# Reading an antibody interface on a NIL domain

A tyrosine on a short helix is the landmark of this binding site, with aliphatic side chains beside it and a polar loop just before it. It belongs to our target, a NIL domain-containing protein from Chloroflexota, and the binder is an antibody Fv.

Target: MVLERRVRLTYPQHLLSQPLLYRLIRQFDLQTNILEAHVTAQEGWLVLAVRGEQERVLQGLKWLEEQGVQVKVLSEEEP

Starting design: VH: EVKLLESGPGLVAPSESLSITCTISGFSLTNNHLSWIRQPPGKGLEWLGVIDEDGSTDFNSLFKSRLSITRDNSKSQVFLEMDSLQTDDTAMYYCAKSNSIIGFGYWGQGTSVTVSS VL: EIVMTQSPKFMSTSIGDRVNITCKATQNLIFFITWYQQKPGQSPQALIFLGSFILTGVPARFTGSGSGTDFTLTINNVKSEDLADYFCLQEAPYPYTFGSGTKLEIK

Co-folded model of the target and the binder:
């Protein structure tokens, strides 16, 4: 079953240098579309649509939280 | 404010070694990757290598046998060492801060190194 | 090692023109590519990150597009200050690799 989630990922400063998004996509076989991005020297957040097999999407988002990324699922804004 | 500044010898004789220091401020080496990149005159950019937040390094395979990257966190400095220089190692040498979102967002001004007898 | 094939090497254009610069990768980058501008005598500066997102302070006439292995930097309504070299960088796996560069001249 294919799942798509729109999420906000907020990185604490110590995680900005790590390739967590690349690892997420490759490790969980996900399709991602980046909708918004904000990066400074001290913080970074992304809004993305994450699509894939349901268990892999859920496992990937949980894996991000386990790495220390704040993951917030956003309500759908599109029909 | 993020700043990076390279300091090197300027002139190096062929077959000798190069040592360049990158002094940083506005960020911590233990939270960031720092890369070395060079640009021969009138040519493109060559990524040389990186030191990660835990002190691990990775290198461009073309240069791996001649390169060493080390750091001193207490001095906020990263060091590039390159052995057996030849004239085609003449280049501008940069250090750059990367993050996983924007790539190399902050670069030093570079230091020019000429390899000549 | 991922090879980035950038074209054209040189481009001469007029103010107001639209310019396309392309990079092709030997492996799927997804969208992990950054575009840089290097004006004469300066360090490179990032323009576009994650394939299509413009950095703060970069004019809106710069756009990035593509995904996978084929990527394009587009400069709309070229201005005289756009005289520079332009580079792509793949930032997926180490070793990071740059495209060979494009020199943009303004007629």
């Amino acid at each position: 079953m294919v799942l798509e989630r729109r999420v906000r990922l907020t990185y604490p400063q110590h995680l900005l240098s790590q390739p967590l998004l690349y690892r997420l996509i490759r490790q969980f076989d996900l399709q991602t579309n980046i909708l918004e991005a904000h990066v400074t020297a001290q913080e970074g957040w992304l809004v993305l649509a994450v699509r894939g097999e349901q268990e892999r999407v859920l496992q990937g988002l949980k894996w991000l939280e386990e790495q220390g990324v704040q993951v917030k699922v956003l309500s759908e804004e599109e029909p | 404010e993020v700043k990076l500044l390279e300091s090197g010898p300027g002139l190096v004789a062929p077959s000798e070694s190069l040592s360049i220091t990158c002094t940083i401020s506005g960020f911590s080496l233990t939270n960031n990757h720092l890369s070395w990149i060079r640009q021969p005159p009138g040519k493109g950019l060559e990524w040389l290598g990186v030191i990660d937040e835990d002190g691990s390094t990775d290198f461009n395979s073309l240069f791996k046998s001649r390169l060493s990257i080390t750091r001193d966190n207490s001095k906020s400095q990263v060091f590039l060492e390159m052995d057996s220089l030849q004239t085609d190692d003449t280049a501008m040498y940069y250090c750059a801060k990367s993050n996983s979102i924007i790539g190399f967002g902050y670069w030093g001004q570079g230091t020019s190194v000429t390899v000549s007898s | 090692e991922i090879v980035m094939t950038q074209s054209p090497k040189f481009m001469s254009t007029s103010i107001g023109d639209r310019v396309n610069i392309t990079c092709k990768a030997t492996q799927n980058l997804i969208f992990f590519i950054t575009w840089y501008q290097q004006k004469p005598g300066q360090s490179p500066q990032a323009l576009i990150f994650l394939g299509s997102f413009i950095l703060t302070g970069v004019p809106a006439r710069f756009t990035g597009s593509g995904s996978g292995t084929d990527f394009t930097l587009t400069i709309n309504n070229v201005k005289s200050e756009d005289l520079a070299d332009y580079f792509c960088l793949q930032e997926a796996p180490y070793p990071y690799t740059f495209g060979s560069g494009t020199k943009l001249e303004i007629k």

Every structure and binding effect here is computed, and none has been measured. Binder residues are marked HC or LC for the heavy or light chain, while unmarked residues are the target's. Numbering runs sequentially along each chain and follows no antibody scheme.

At the start, LC I30, LC F32 and LC A92 surround the landmark, Y22. LC F31 bridges the helix and a strand, and LC F53 lies along that strand from I34 to A37. The heavy chain hydrogen bonds to L16, S17 and Q18 and sets HC I101 against Y11 and V39. Each mutant is compared with the parent, the best design up to that point.

## The helix and its neighboring strands

Could HC I101P/LC F32W boost binding to the target?

Result: No, it is predicted to reduce binding. In the parent, HC I101 touches Y11 and V39, and LC F32 rests on L21, Y22 and I25. Proline may constrain the loop, or tryptophan may crowd the helix, but the mutant has no reliable pose to check.

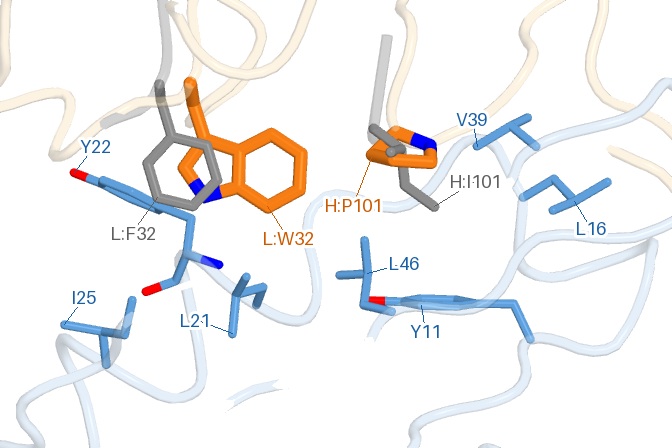
HC I101P/LC F32W is shown with old side chains in gray, new ones in orange and target residues, including Y11, Y22 and V39, in blue. Here and below, any dashes link polar atoms that lie close in one sampled model; the text counts only contacts that most of the models share.

May I ask whether LC I30N/F53I/P93M is bad news for binding?

Result: Yes, it is predicted to be very bad news. LC I30 meets Y22 and I25, LC F53 covers the strand, and LC P93 only grazes Y22. The new contacts are uncertain, though giving up a nonpolar side chain and a broad ring could weaken both patches.

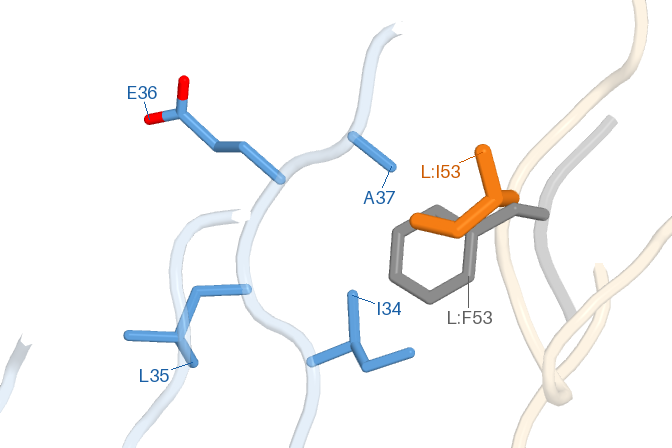
LC F53I is shown beside target I34, L35, E36 and A37.

How should HC S98G/HC N99L/LC F53L rank against the parent?

Result: Below it in predicted binding. The parent's HC S98 brushes S17, and HC N99 leans on L16. Leucine keeps LC 53 hydrophobic but may cover the strand less well than a flat ring. With the complex unresolved, any of the three could be responsible.

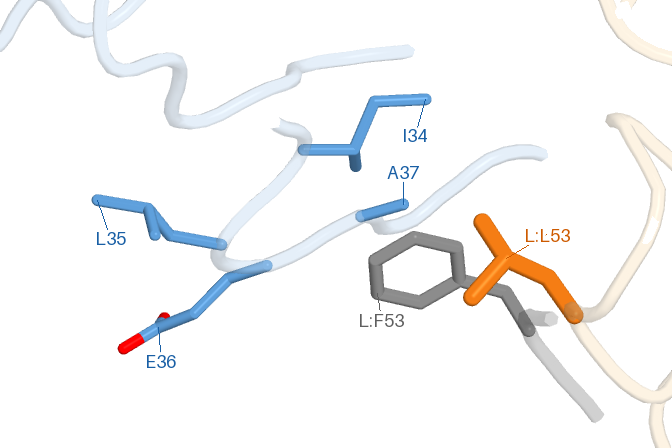
LC F53L is shown along the target strand from I34 to A37.

Is HC I102F/LC F31I/LC F32W a stronger or weaker binder than the parent?

Result: Much weaker, by prediction. HC I102 originally touches V39, while the two light-chain rings share L21 and I25. Reshaping both rings may spoil their joint fit on the helix, although no dependable structure shows this.

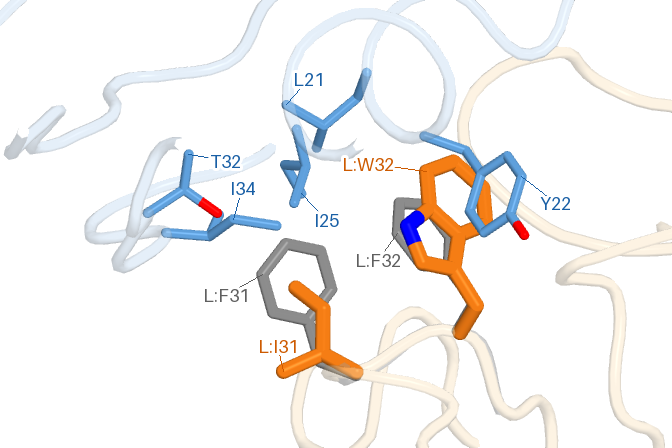
LC F31I/F32W is shown with target L21, Y22, I25, T32 and I34.

Does HC I101G/LC A92M bind less well than the parent?

Result: Yes, it is expected to bind less well. Glycine removes the side chain that meets Y11 and V39, and methionine adds bulk where alanine meets Y22. Lost hydrophobic contact is a plausible cost, but the mutant's placement is uncertain.

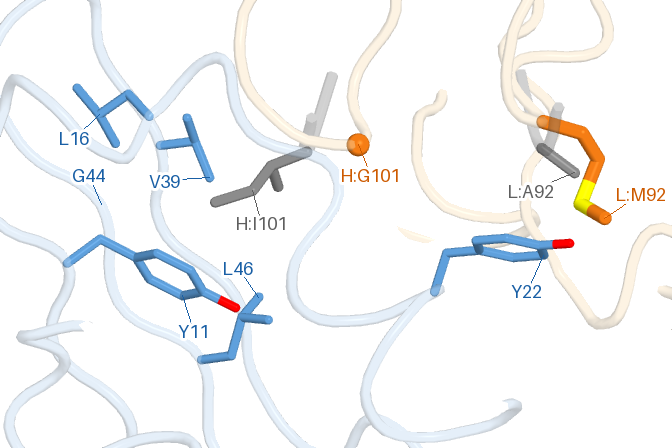
HC I101G/LC A92M is shown with target residues including Y11, Y22, V39 and L46.

Does HC H33N/HC S100M/LC F32Y compromise binding?

Result: Yes, it compromises predicted binding. In the parent, HC H33 hydrogen bonds to the backbone of S17, and HC S100 to those of L16 and Q18. Methionine may be too large so near the target's main chain, and LC Y32 brings a hydroxyl to a largely nonpolar patch. No trustworthy pose tests either idea.

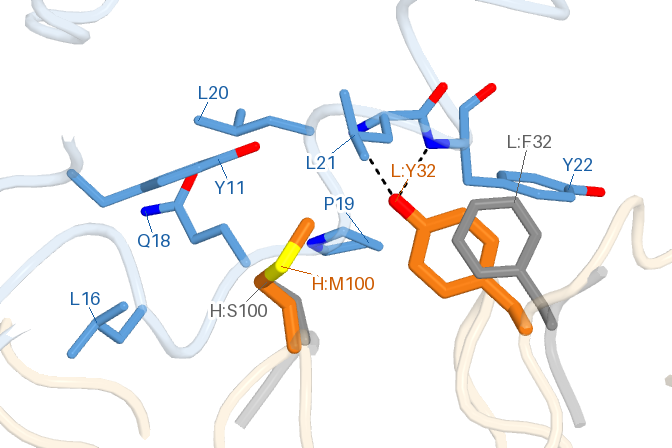
HC S100M/LC F32Y is shown with target residues including L16, Q18, L21 and Y22.

Could LC F31I/F49Y/F53G strengthen the hold on the target?

Result: No, it is expected to weaken binding greatly. Two rings that touch I34 disappear, and LC F49, which sits on A37, gains a hydroxyl. The geometry is unsettled, but losing so much aromatic surface could explain the drop.

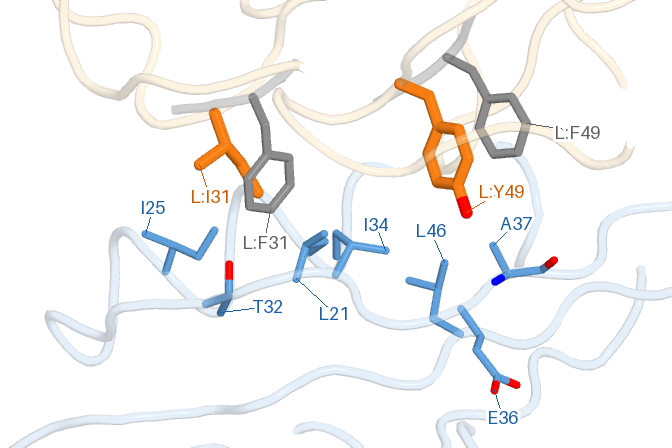
LC F31I/F49Y is shown with target residues including L21, T32, I34 and A37.

Is HC N99Y/LC I30K/LC F31A bad news for binding?

Result: Yes, very bad news in the calculation. Alanine discards the ring touching L21, I25, T32 and I34, lysine puts a charge where isoleucine meets Y22 and I25, and tyrosine enlarges the residue beside L16. Each could hurt, and there is no firm model of the new contacts.

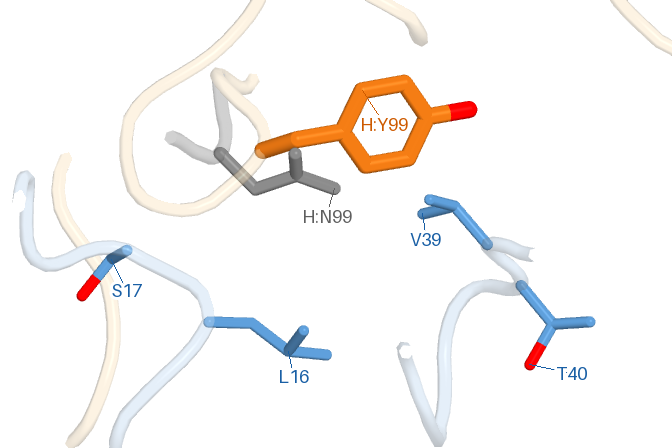
HC N99Y is laid onto the parent's pose beside target L16, S17, V39 and T40.

## The S17 loop and the adjoining hydrophobic face

Where should HC S98N/S100G rank against the parent?

Result: Above it in predicted binding, so this becomes the parent. Where serine only brushes S17, HC N98 hydrogen bonds to it through its own backbone. HC G100 keeps the backbone-to-backbone bond with L16 but gives up serine's other contacts with L16 and Q18, and HC N99 loosens against L16. Glycine may let the loop settle more comfortably, though the contacts alone do not explain the gain.

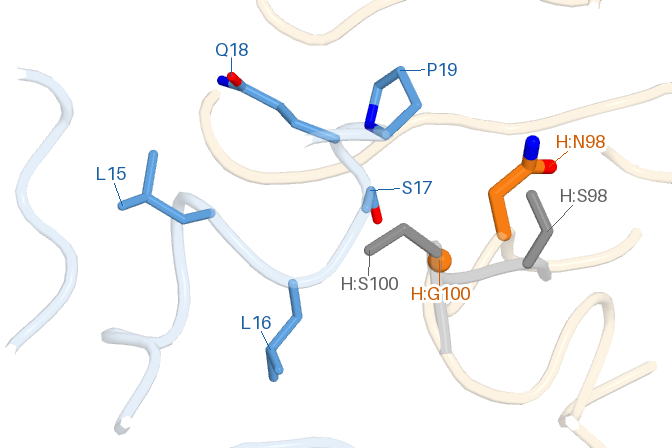
HC S98N/S100G is shown beside the target segment from L15 to P19.

Is HC N98T/LC F49L a stronger or weaker binder than this parent?

Result: Far weaker, as computed. Branched threonine may disturb the backbone that bonds to S17, while leucine may not cover A37 as the ring does. Both remain conjectures because the mutant cannot be placed reliably.

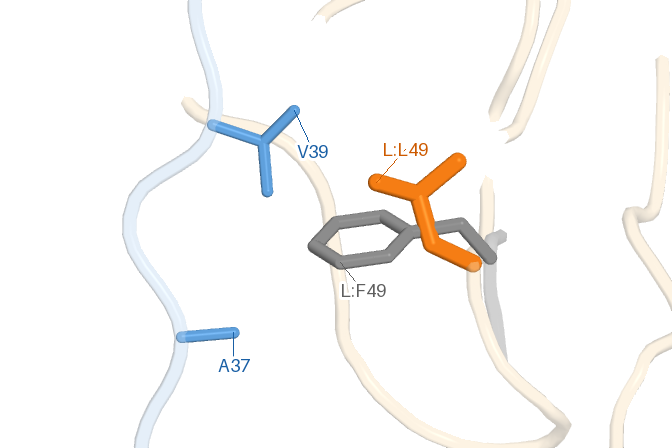
LC F49L is shown with target A37 and V39.

Does HC H33Y/HC I101F/LC F31Y bind less well than the parent?

Result: No, it is predicted to bind far better, and all three mutations are carried forward. HC Y33 loses histidine's bond to the S17 backbone but keeps the one from its own backbone to S17. It also reaches P19 and hydrogen bonds to R23. HC F101 retains Y11, V39 and L46 and adds G44. LC Y31 lets go of I25, stays on L21, T32 and I34, and gains a hydrogen bond to T32.

Elsewhere, the hydrogen bonds from HC E53 to Q18 and from HC Y106 to the A41 backbone vanish, as does the contact of HC I102 with V39. Broader ring contacts and new polar partners seem to outweigh these losses, but no single mutation can take the credit.

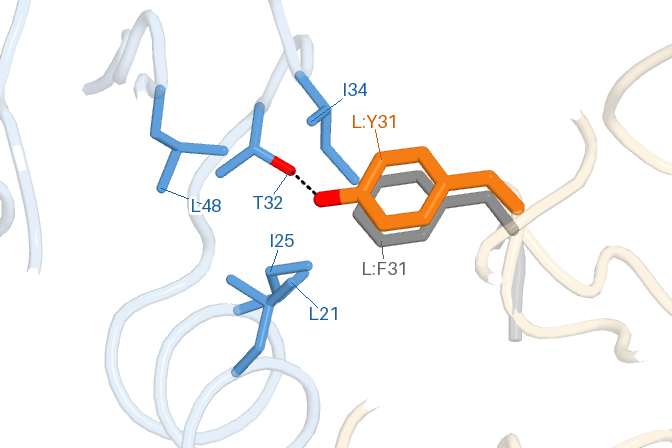
LC F31Y is shown among target L21, I25, T32, I34 and L48.

Does HC N99D/LC Y31L compromise binding relative to the parent?

Result: Yes, modelled binding suffers. LC L31 holds only I34, losing L21 and both the contact and the hydrogen bond with T32. HC D99 stays at the margin, as asparagine does, and HC I102 regains V39. The missing tyrosine is the likelier cause, though the new charge may matter too.

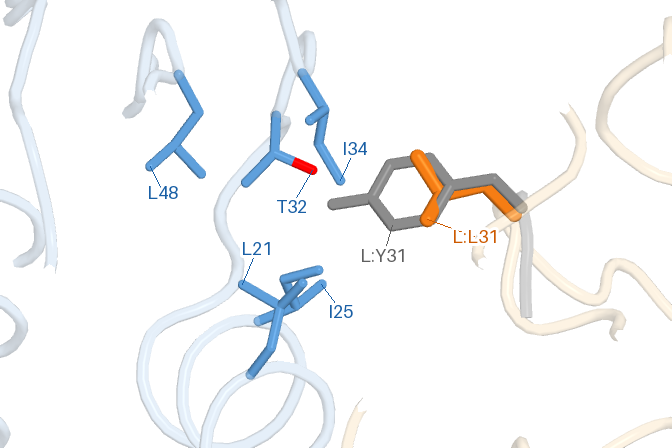
LC Y31L is shown with target L21, I25, T32, I34 and L48.

## Around P19, H14 and S17

Could HC F104L/LC Y96F boost binding?

Result: No, predicted binding stays level, and the parent is kept. HC 104 has no persistent target contact with either side chain, and LC 96 loses only a glancing touch on P19. HC I102 recovers V39 and HC Y106 its bond to the A41 backbone, without evident benefit.

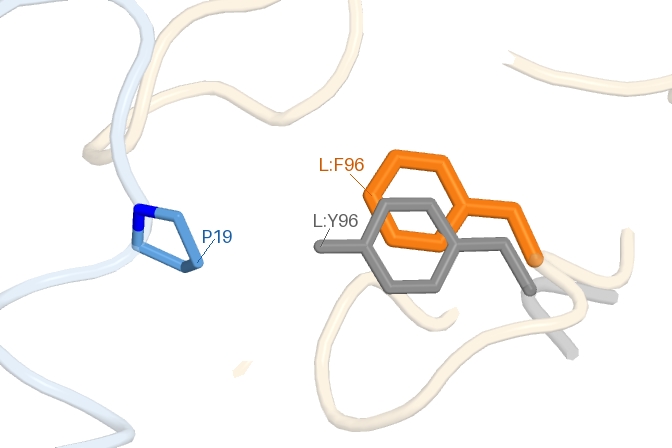
LC Y96F is shown near target P19.

May I ask whether HC N31T/N32H is bad news for binding?

Result: No, the prediction is neither good nor bad, so the parent stands. HC T31 rests on H14 just as asparagine does. HC H32 trades a hydrogen bond to S17 for one to the Q13 backbone while lying against S17, apparently an even exchange.

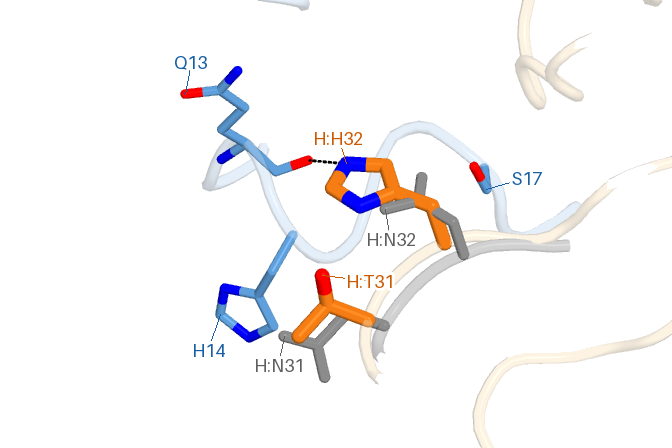
HC N31T/N32H is shown with target Q13, H14 and S17.

How should HC Y33L/LC P93M rank against the parent?

Result: Far below it in predicted binding. HC L33 still touches S17 but loses Q18, P19 and the hydrogen bonds to S17 and R23. LC M93 only skims Y22, where proline sits firmly. HC E53 regains its bond to Q18, which seems too little to replace the tyrosine's reach and the proline's fit.

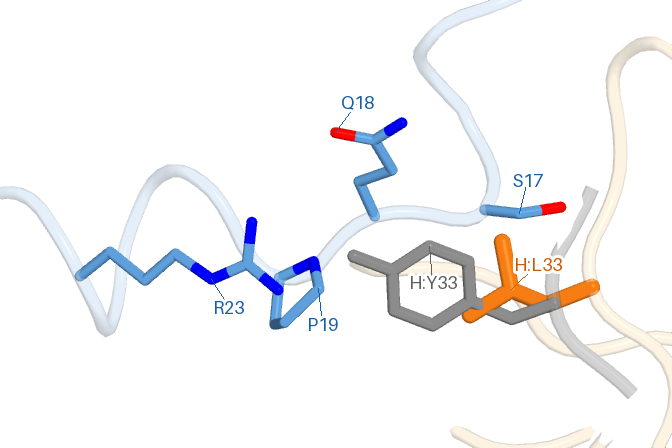
HC Y33L is shown with target S17, Q18, P19 and R23.

Is HC N32D/LC A92I a stronger or weaker binder than the parent?

Result: Neither, it is computed to be about on par and is not adopted. HC D32 and HC N98 both touch S17 without their former hydrogen bonds. LC I92 keeps the contact with Y22, and LC P93 gains P19. The added packing may offset the lost bonds.

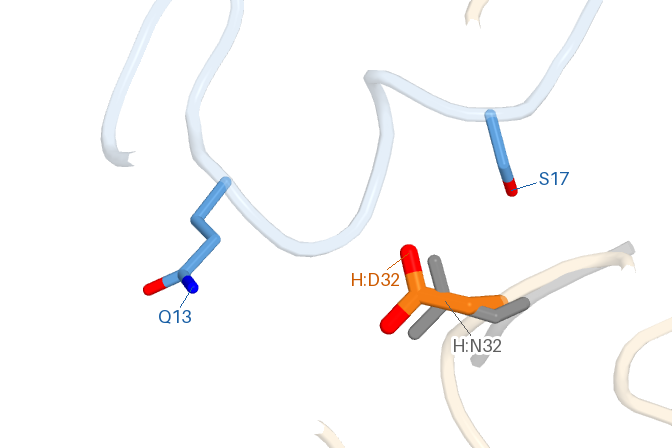
HC N32D is shown beside target Q13 and S17.

## The whole interface

The best design carries HC H33Y/S98N/S100G/I101F and LC F31Y. It is predicted to bind far better than the start, with a confidently modelled interface.

Final design: VH: EVKLLESGPGLVAPSESLSITCTISGFSLTNNYLSWIRQPPGKGLEWLGVIDEDGSTDFNSLFKSRLSITRDNSKSQVFLEMDSLQTDDTAMYYCAKNNGFIGFGYWGQGTSVTVSS VL: EIVMTQSPKFMSTSIGDRVNITCKATQNLIYFITWYQQKPGQSPQALIFLGSFILTGVPARFTGSGSGTDFTLTINNVKSEDLADYFCLQEAPYPYTFGSGTKLEIK

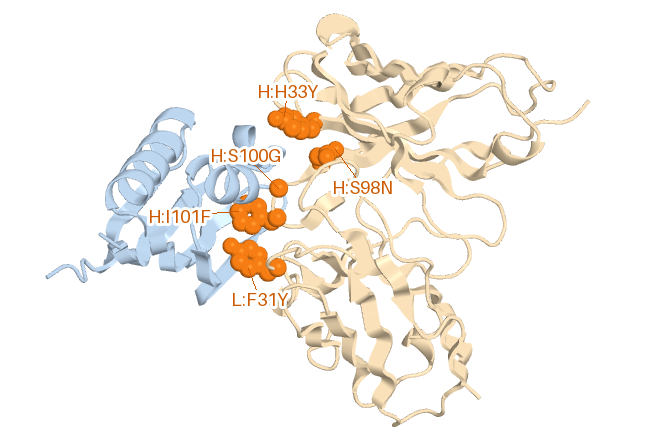
The final complex is shown with the target in pale blue, the binder in pale orange and side chains that differ from the start as orange spheres.

What does this target want from a binder? Every mutant combines mutations, so preferences at single positions are inferences. On the helix and strands, the predictions favor aromatic rings: phenylalanine at HC 101 against Y11, V39 and L46, at LC 32 against L21, Y22 and I25, and at LC 49 and LC 53 around A37. A nonpolar LC 30 supports them at I25. Tyrosine is favored where a ring can also find a polar partner, at LC 31 by T32 and at HC 33 by R23.

Along L16 and S17, the predictions favor backbone hydrogen bonds, with asparagine at HC 98 paired with glycine at HC 100. HC 31, HC 32, HC 104, LC 92 and LC 96 appear to allow some variation. The changes to avoid, by these predictions, are replacing the contacting rings with aliphatic or tiny side chains, putting proline or glycine at HC 101, enlarging LC F32 and making LC I30 polar or charged.